Q: The target is an HPr family phosphocarrier protein from Candidatus Poseidoniia, possibly one domain of it: MAVENLVTVTNPVGLHARPVAQIVELARSLEVVITINKGETVGHGHSTLSMLAMGVVTGDEVVVRATGKDAEIAVQEVLAVLTSREPS

The starting minibinder is: SKSPAELRREIREAAAALIKRHPELAPQIREVERHAVEEIGSAKDLAFYLGVLQALYSEPPDFVRKALKALV

Folding the sequences together gives this model.
């Protein structure tokens, strides 16, 4: 199963350490492969460094993609992280 | 399972090694070190910072600079 969704990042810290850690943990706990795209820049849910180095900040538009058994759940959980107003 | 004190010590060591590798990024590396050591309390979160700092040792400077911005 493959799922994708375009989202504007409204999380006030963007793709900082804590949101990245949350996404890596989702990728480990679910049967899924997660990627995030900001234009040509790609972050991989299994790669903490790739996501930290993306330079994704509040207001950016990104595409969240997931493939696998848990793809729908994974996309929704990543969207929640990227749009969370609560500090993690 | 390392204690927070052990993890903070290792974070300081990793930051020092990274500064030797990328001396031009020393201010940014010291700020991440300070943030982790002074503001992060849980062993889980400290281990995250340690792992990232250790992994950055092998990366090119522009990549390291971008990752460091996301850590403070």
């Amino acid at each position: 199963m493959a799922v994708e969704n375009l989202v504007t990042v409204t999380n006030p810290v963007g793709l900082h350490a804590r949101p990245v850690a949350q996404i890596v943990e989702l990728a480990r706990s679910l049967e899924v492969v997660i990627t995030i795209n900001k234009g040509e820049t790609v972050g991989h849910g299994h790669s903490t460094l790739s996501m930290l180095a993306m330079g994704v900040v509040t207001g950016d538009e990104v595409v969240v993609r997931a493939t696998g058994k848990d793809a729908e759940i994974a996309v929704q959980e990543v969207l929640a992280v990227l749009t969370s107003r609560e500090p993690s | 399972s390392k204690s927070p004190a052990e993890l903070r010590r290792e974070i300081r060591e990793a930051a020092a090694a990274l500064i030797k590798r990328h001396p031009e990024l020393a201010p940014q590396i010291r700020e991440v070190e300070r943030h982790a050591v002074e503001e992060i309390g849980s062993a889980k979160d400290l281990a995250f910072y340690l792992g990232v700092l250790q992994a950055l040792y092998s990366e090119p400077p522009d990549f390291v600079r971008k990752a460091l911005k996301a850590l403070v």

A: Every structure and outcome here is a computational prediction, not an assay result.

Q: Is the binder's Ala43→Pro variant predicted to bind more strongly or more weakly than the baseline, our starting design?

A: Far more weakly. Ala43 has no steady target contact, yet proline leaves the model without a reliable pose. It probably disrupts helix 3, which carries much of the interface.

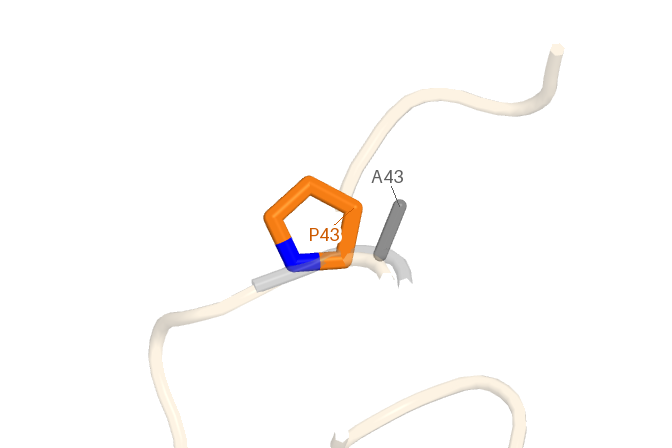
Ala43→Pro, with the old side chain gray and the new one orange; target residues, blue in close-ups, are too distant to appear. In every panel, a dashed line is a polar contact in that particular model; the description keeps to bonds found in a majority of the models.

Q: Tell me whether Leu71→Lys leaves predicted binding better or worse.

A: Far worse. Leu71, in helix 4, rests against target Leu52; with lysine, no convincing complex emerges. A charge likely suits that hydrophobic contact poorly.

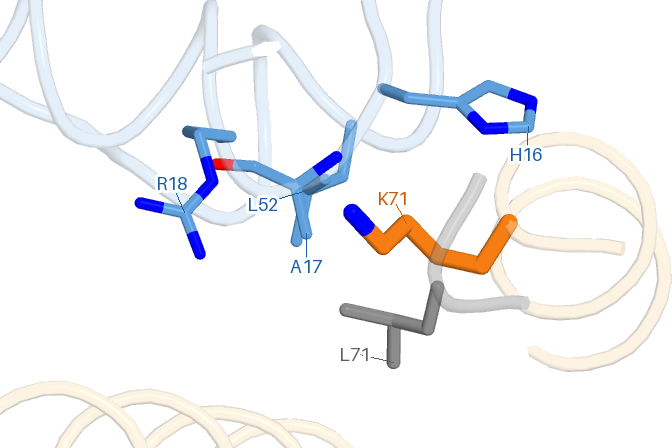
Leu71→Lys overlaid on the baseline pose, with target His16, Ala17, Arg18 and Leu52.

Q: Should I worry that Ala70→Glu might wreck binding?

A: Yes, binding is predicted to worsen sharply. Ala70, in helix 4, nestles against target His16 and Leu52 and forms a backbone-to-backbone hydrogen bond with target Ala17. Glutamate gives no dependable pose, suggesting little room for a long, charged side chain.

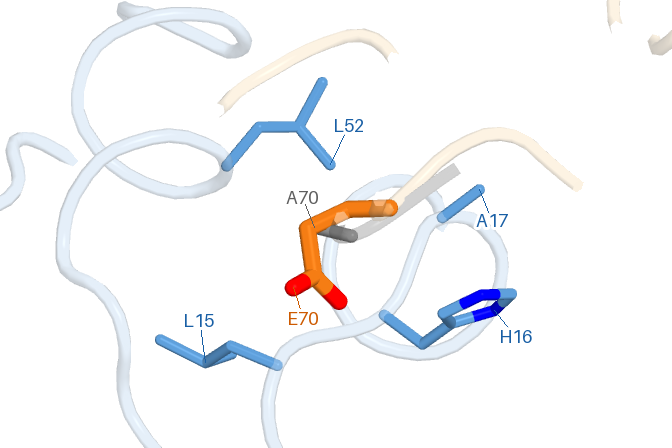
Ala70→Glu, with target Leu15, His16, Ala17 and Leu52.

Q: Is Ala70→Thr a favourable change?

A: No, it is predicted to be highly unfavourable. The model again cannot place the binder reliably. Even threonine's short branch may crowd the backbone's approach to target Ala17.

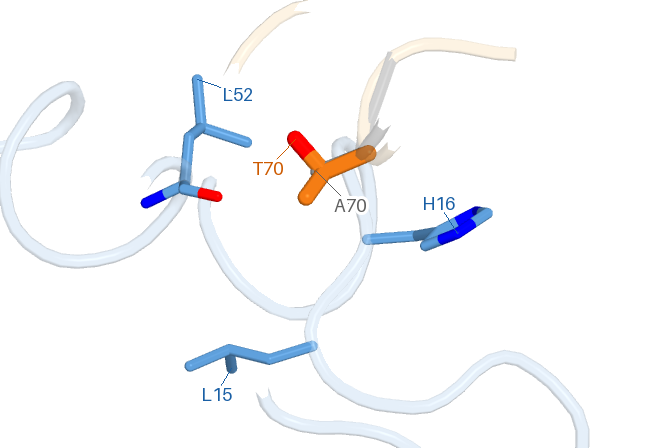
Ala70→Thr overlaid on the baseline pose, with target Leu15, His16 and Leu52.

Q: Is binding preserved with Ala55→Phe?

A: No, predicted binding is greatly reduced. Ala55, in helix 3, touches target Leu49, while phenylalanine yields no trustworthy pose. Its rigid ring may fit badly there.

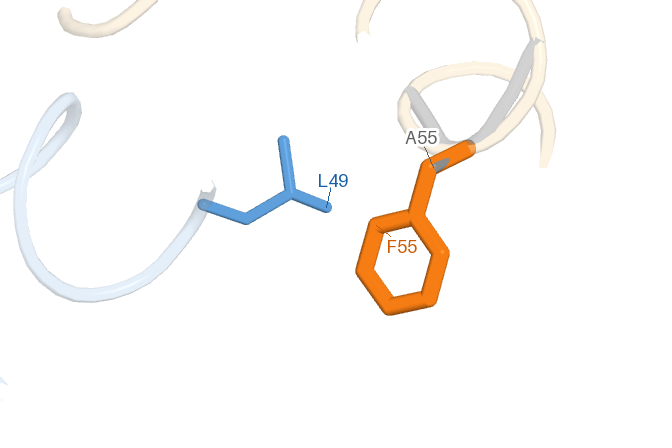
Ala55→Phe overlaid on the baseline pose, with target Leu49.

Q: Is Ala55→Asn a stronger or weaker binder than the baseline?

A: Far weaker, by prediction. No well-defined pose replaces alanine's contact with target Leu49. Asparagine's poor helix-forming tendency could be responsible.

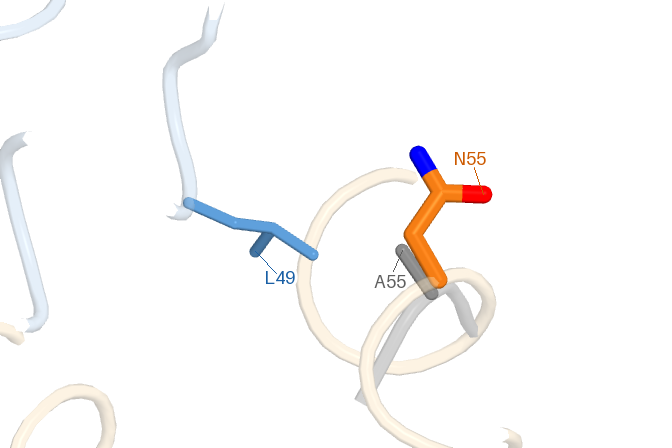
Ala55→Asn, with target Leu49.

Q: Does Phe48→Glu leave binding better or worse?

A: Far worse, the model says. Phe48, in helix 3, covers target Ala17, Ala21 and Thr48; with glutamate, the binder's placement becomes uncertain. Replacing a broad ring with a charge presumably spoils this largely nonpolar contact.

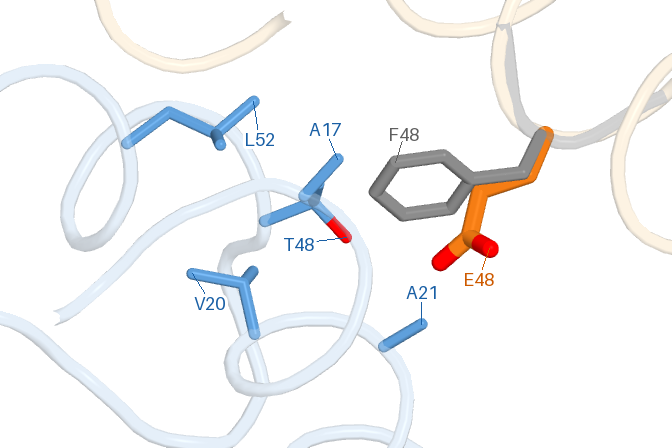
Phe48→Glu overlaid on the baseline pose, with target Ala17, Val20, Ala21, Thr48 and Leu52.

Q: I'm worried about Ala70→Ser. Should I be?

A: Yes, binding is predicted to worsen. Serine keeps alanine's contacts and even adds a hydrogen bond to the backbone of target Leu52. That bond may not repay the cost of taking a hydroxyl out of water.

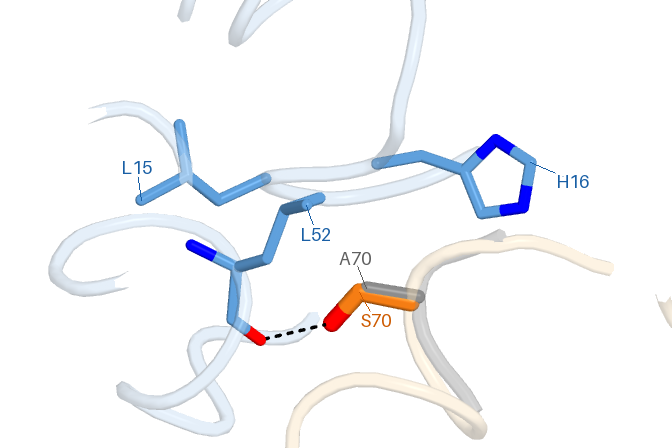
Ala70→Ser, with target Leu15, His16 and Leu52.

Q: Could you say whether Val52→Ile is favourable?

A: It is predicted to be unfavourable. The binder's Val52, in helix 3, lies against target Leu49 and Leu52. Isoleucine also reaches target Thr48, but binder Lys44 loses its salt bridge to target Glu25. The extra bulk may shift the helix.

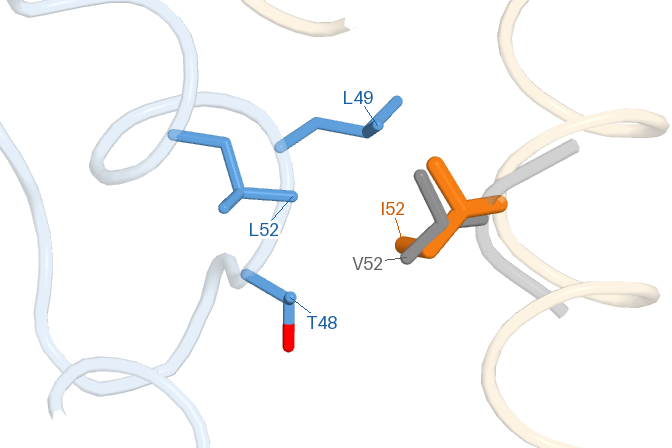
Val52→Ile, with target Thr48, Leu49 and Leu52.

Q: Is binding preserved with Ala55→Glu?

A: Preserved and improved, in the prediction, so this becomes the baseline. Glutamate touches target Leu49 just as alanine does, so the contacts don't explain the gain. Unlike asparagine, it favours helices, and unlike phenylalanine, it can flex and turn a charged tip toward water, which may help.

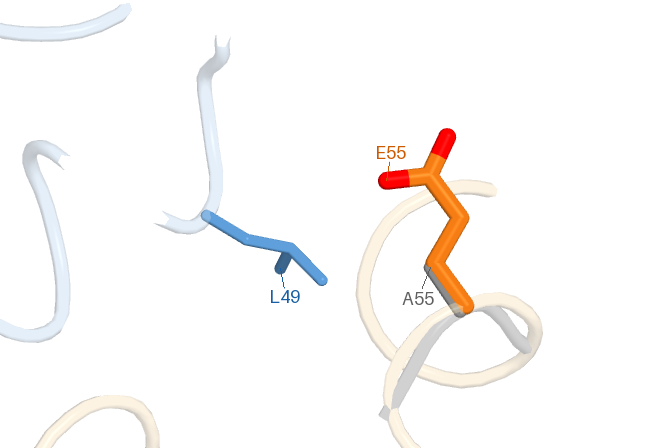
Ala55→Glu, with target Leu49.

Q: Is Phe63→Met stronger or weaker than that baseline?

A: Stronger in the model, and it is carried forward. Phe63, in helix 4, meets target Leu49 and Ala53; methionine keeps only Ala53. Binder Val52 also loses target Leu49, while binder Tyr49 picks up target Ala17. A flexible side chain may let the helices settle more comfortably.

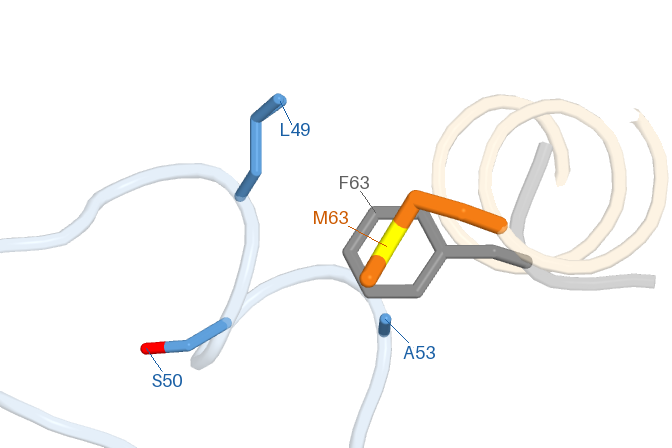
Phe63→Met, with target Leu49, Ser50 and Ala53.

Q: Tell me whether Tyr49→His makes binding better or worse.

A: Neither; predicted binding is about equal, so tyrosine stays. Tyr49, in helix 3, leans on target Ala17, which histidine only grazes. That contact seems to contribute little.

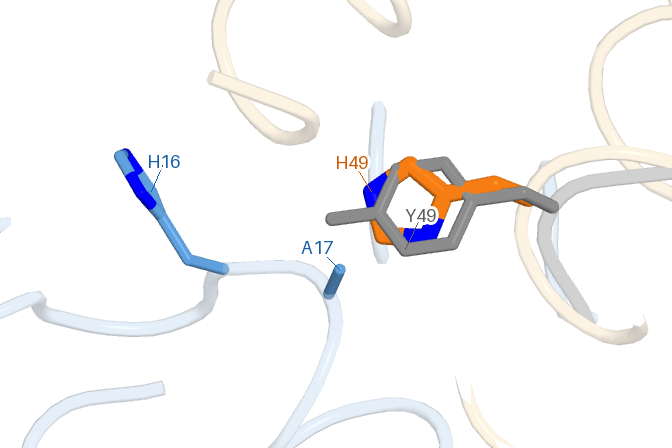
Tyr49→His, with target His16 and Ala17.

Q: Might Ala67→Val wreck binding?

A: No, it is expected to enhance it, and it joins the baseline. Ala67, in helix 4, hardly reaches target Leu52 and Ala53. Valine sits against both and against target Leu49, apparently filling a hydrophobic gap.

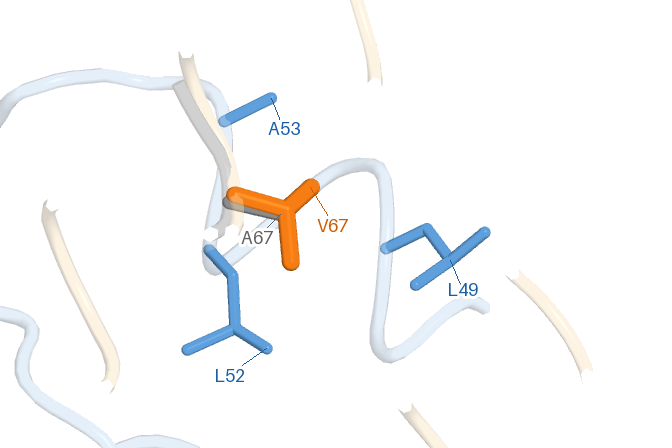
Ala67→Val, with target Leu49, Leu52 and Ala53.

Q: Is Leu56→Ala favourable?

A: It is predicted to be neutral, and leucine stays. Shortening this helix 3 side chain nearly removes its contact with target Leu49, but binder Val52 regains that residue, perhaps compensating.

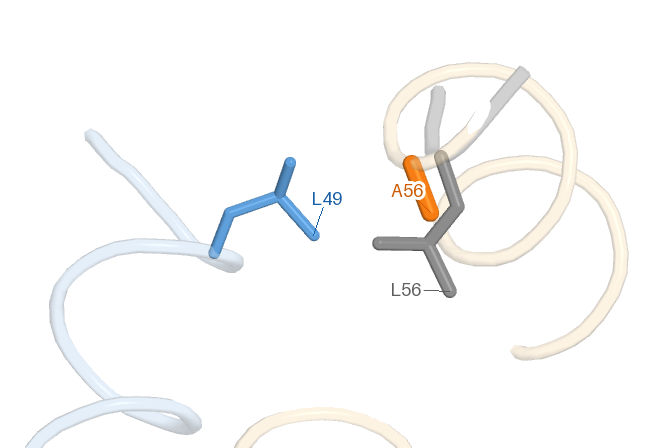
Leu56→Ala, with target Leu49.

Q: Is binding preserved with Leu71→Lys on the present baseline?

A: No, predicted binding drops steeply. Lysine gives up target Leu52 and merely brushes target His16. Binder Ala70 loses both target Leu52 and its backbone bond to target Ala17, and binder Tyr49 loses Ala17 too. Leucine appears to hold its neighbours in place.

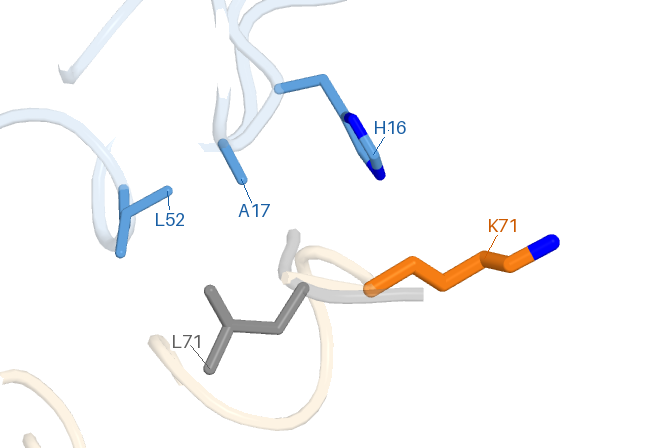
Leu71→Lys, with target His16, Ala17 and Leu52.

Q: Is Leu71→Trp stronger or weaker than the baseline?

A: Far weaker, as modelled. Tryptophan also loses target Leu52, making only glancing contact with target Ala17. Hydrophobicity alone seems insufficient; leucine's size and shape likely matter.

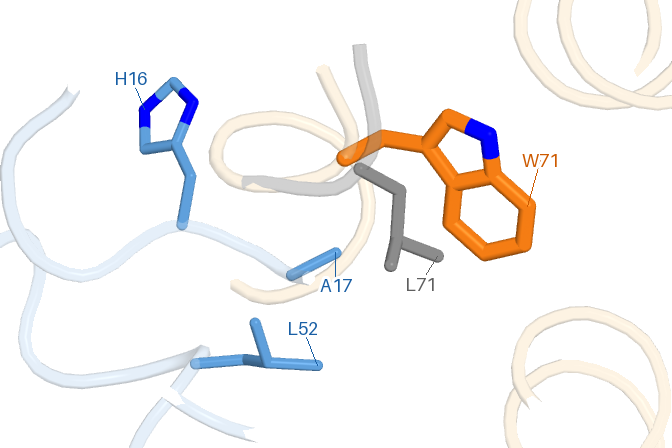
Leu71→Trp, with target His16, Ala17 and Leu52.

Q: Does Phe48→Val leave binding better or worse?

A: Worse, by prediction. Valine keeps target Ala17 and Ala21 but loses target Thr48. Two backbone hydrogen bonds also vanish: binder Ala70 to target Ala17, and binder Val72 to target His16. The larger ring may help seat the binder's tail.

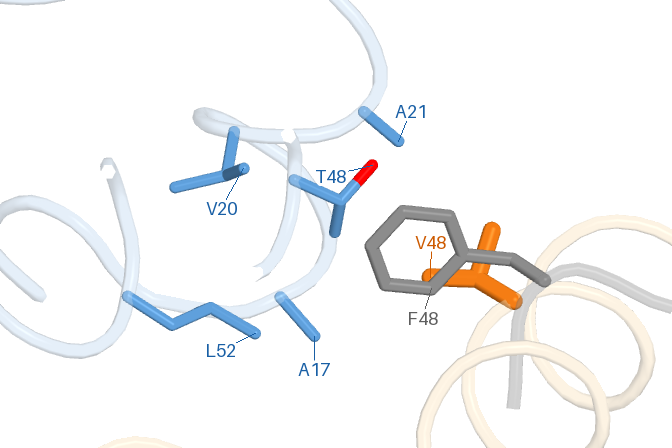
Phe48→Val, with target Ala17, Val20, Ala21, Thr48 and Leu52.

Q: Should Ala70→Val worry me?

A: Yes, binding is predicted to worsen. In this baseline, Ala70 touches target Leu52 and its backbone bonds to target His16 and Ala17. Valine keeps all that and also presses against His16, but binder Tyr49 loses target Ala17 and binder Lys66 loses target Ala53. Added bulk here probably displaces other parts of the interface.

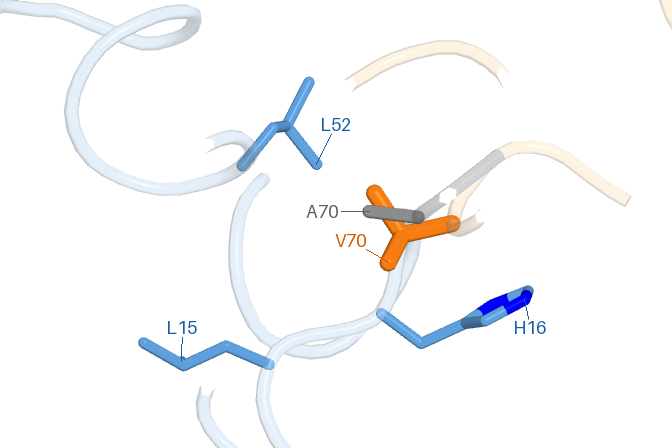
Ala70→Val, with target Leu15, His16 and Leu52.

Q: Is Ala5→Glu a favourable change?

A: It is neutral in the prediction, so alanine stays. Neither residue makes lasting contact with the target from this spot in helix 1.

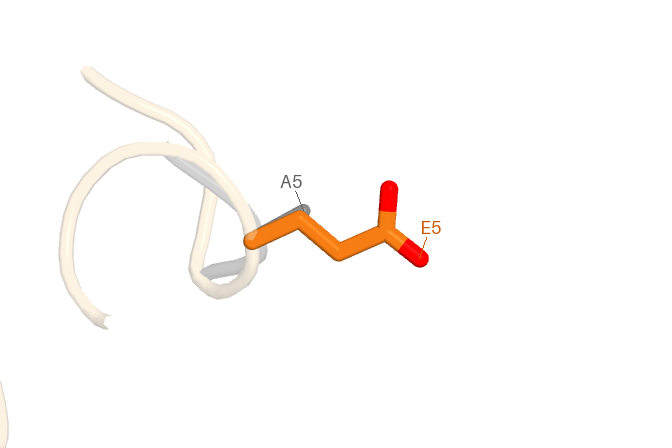
Ala5→Glu, with no target residue near enough to draw.

Q: Which design comes out best overall?

A: The one carrying Ala55→Glu/Phe63→Met/Ala67→Val, which has a confidently modelled interface and is predicted to bind far better than the start.

Its sequence is: SKSPAELRREIREAAAALIKRHPELAPQIREVERHAVEEIGSAKDLAFYLGVLQELYSEPPDMVRKVLKALV

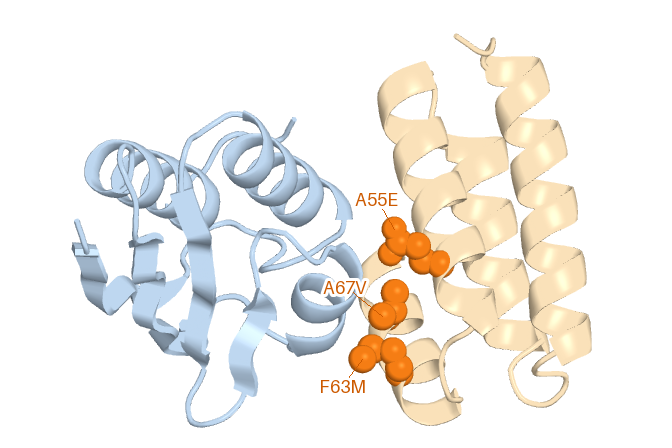
The final complex, target pale blue and binder pale orange, with side chains that differ from the start as orange spheres.

Q: What does this target want from a binder?

A: The predictions favour close, mostly nonpolar packing from binder helices 3 and 4. Phe48 supplies a broad ring over target Ala17, Ala21 and Thr48. Binder Val52, Val67 and Leu71 surround target Leu52, each doing better than the alternatives tried. Flexible Met63 suits target Ala53, and Glu55 is preferred beside target Leu49.

Position 70 favours small, nonpolar alanine, whose backbone bonds to target His16 and Ala17, with binder Val72 also bonding to His16. Binder Asp45 forms a salt bridge with target Arg18, though no trial tests it. Binder positions 5, 49 and 56 tolerate the swaps tried.

The predictions argue against proline at 43, charge at 48, 70 or 71, a small side chain at 48, extra bulk at 52, 70 or 71, a hydroxyl at 70, and phenylalanine or asparagine at 55. An added contact is no guarantee of better predicted binding, particularly when others are lost in exchange.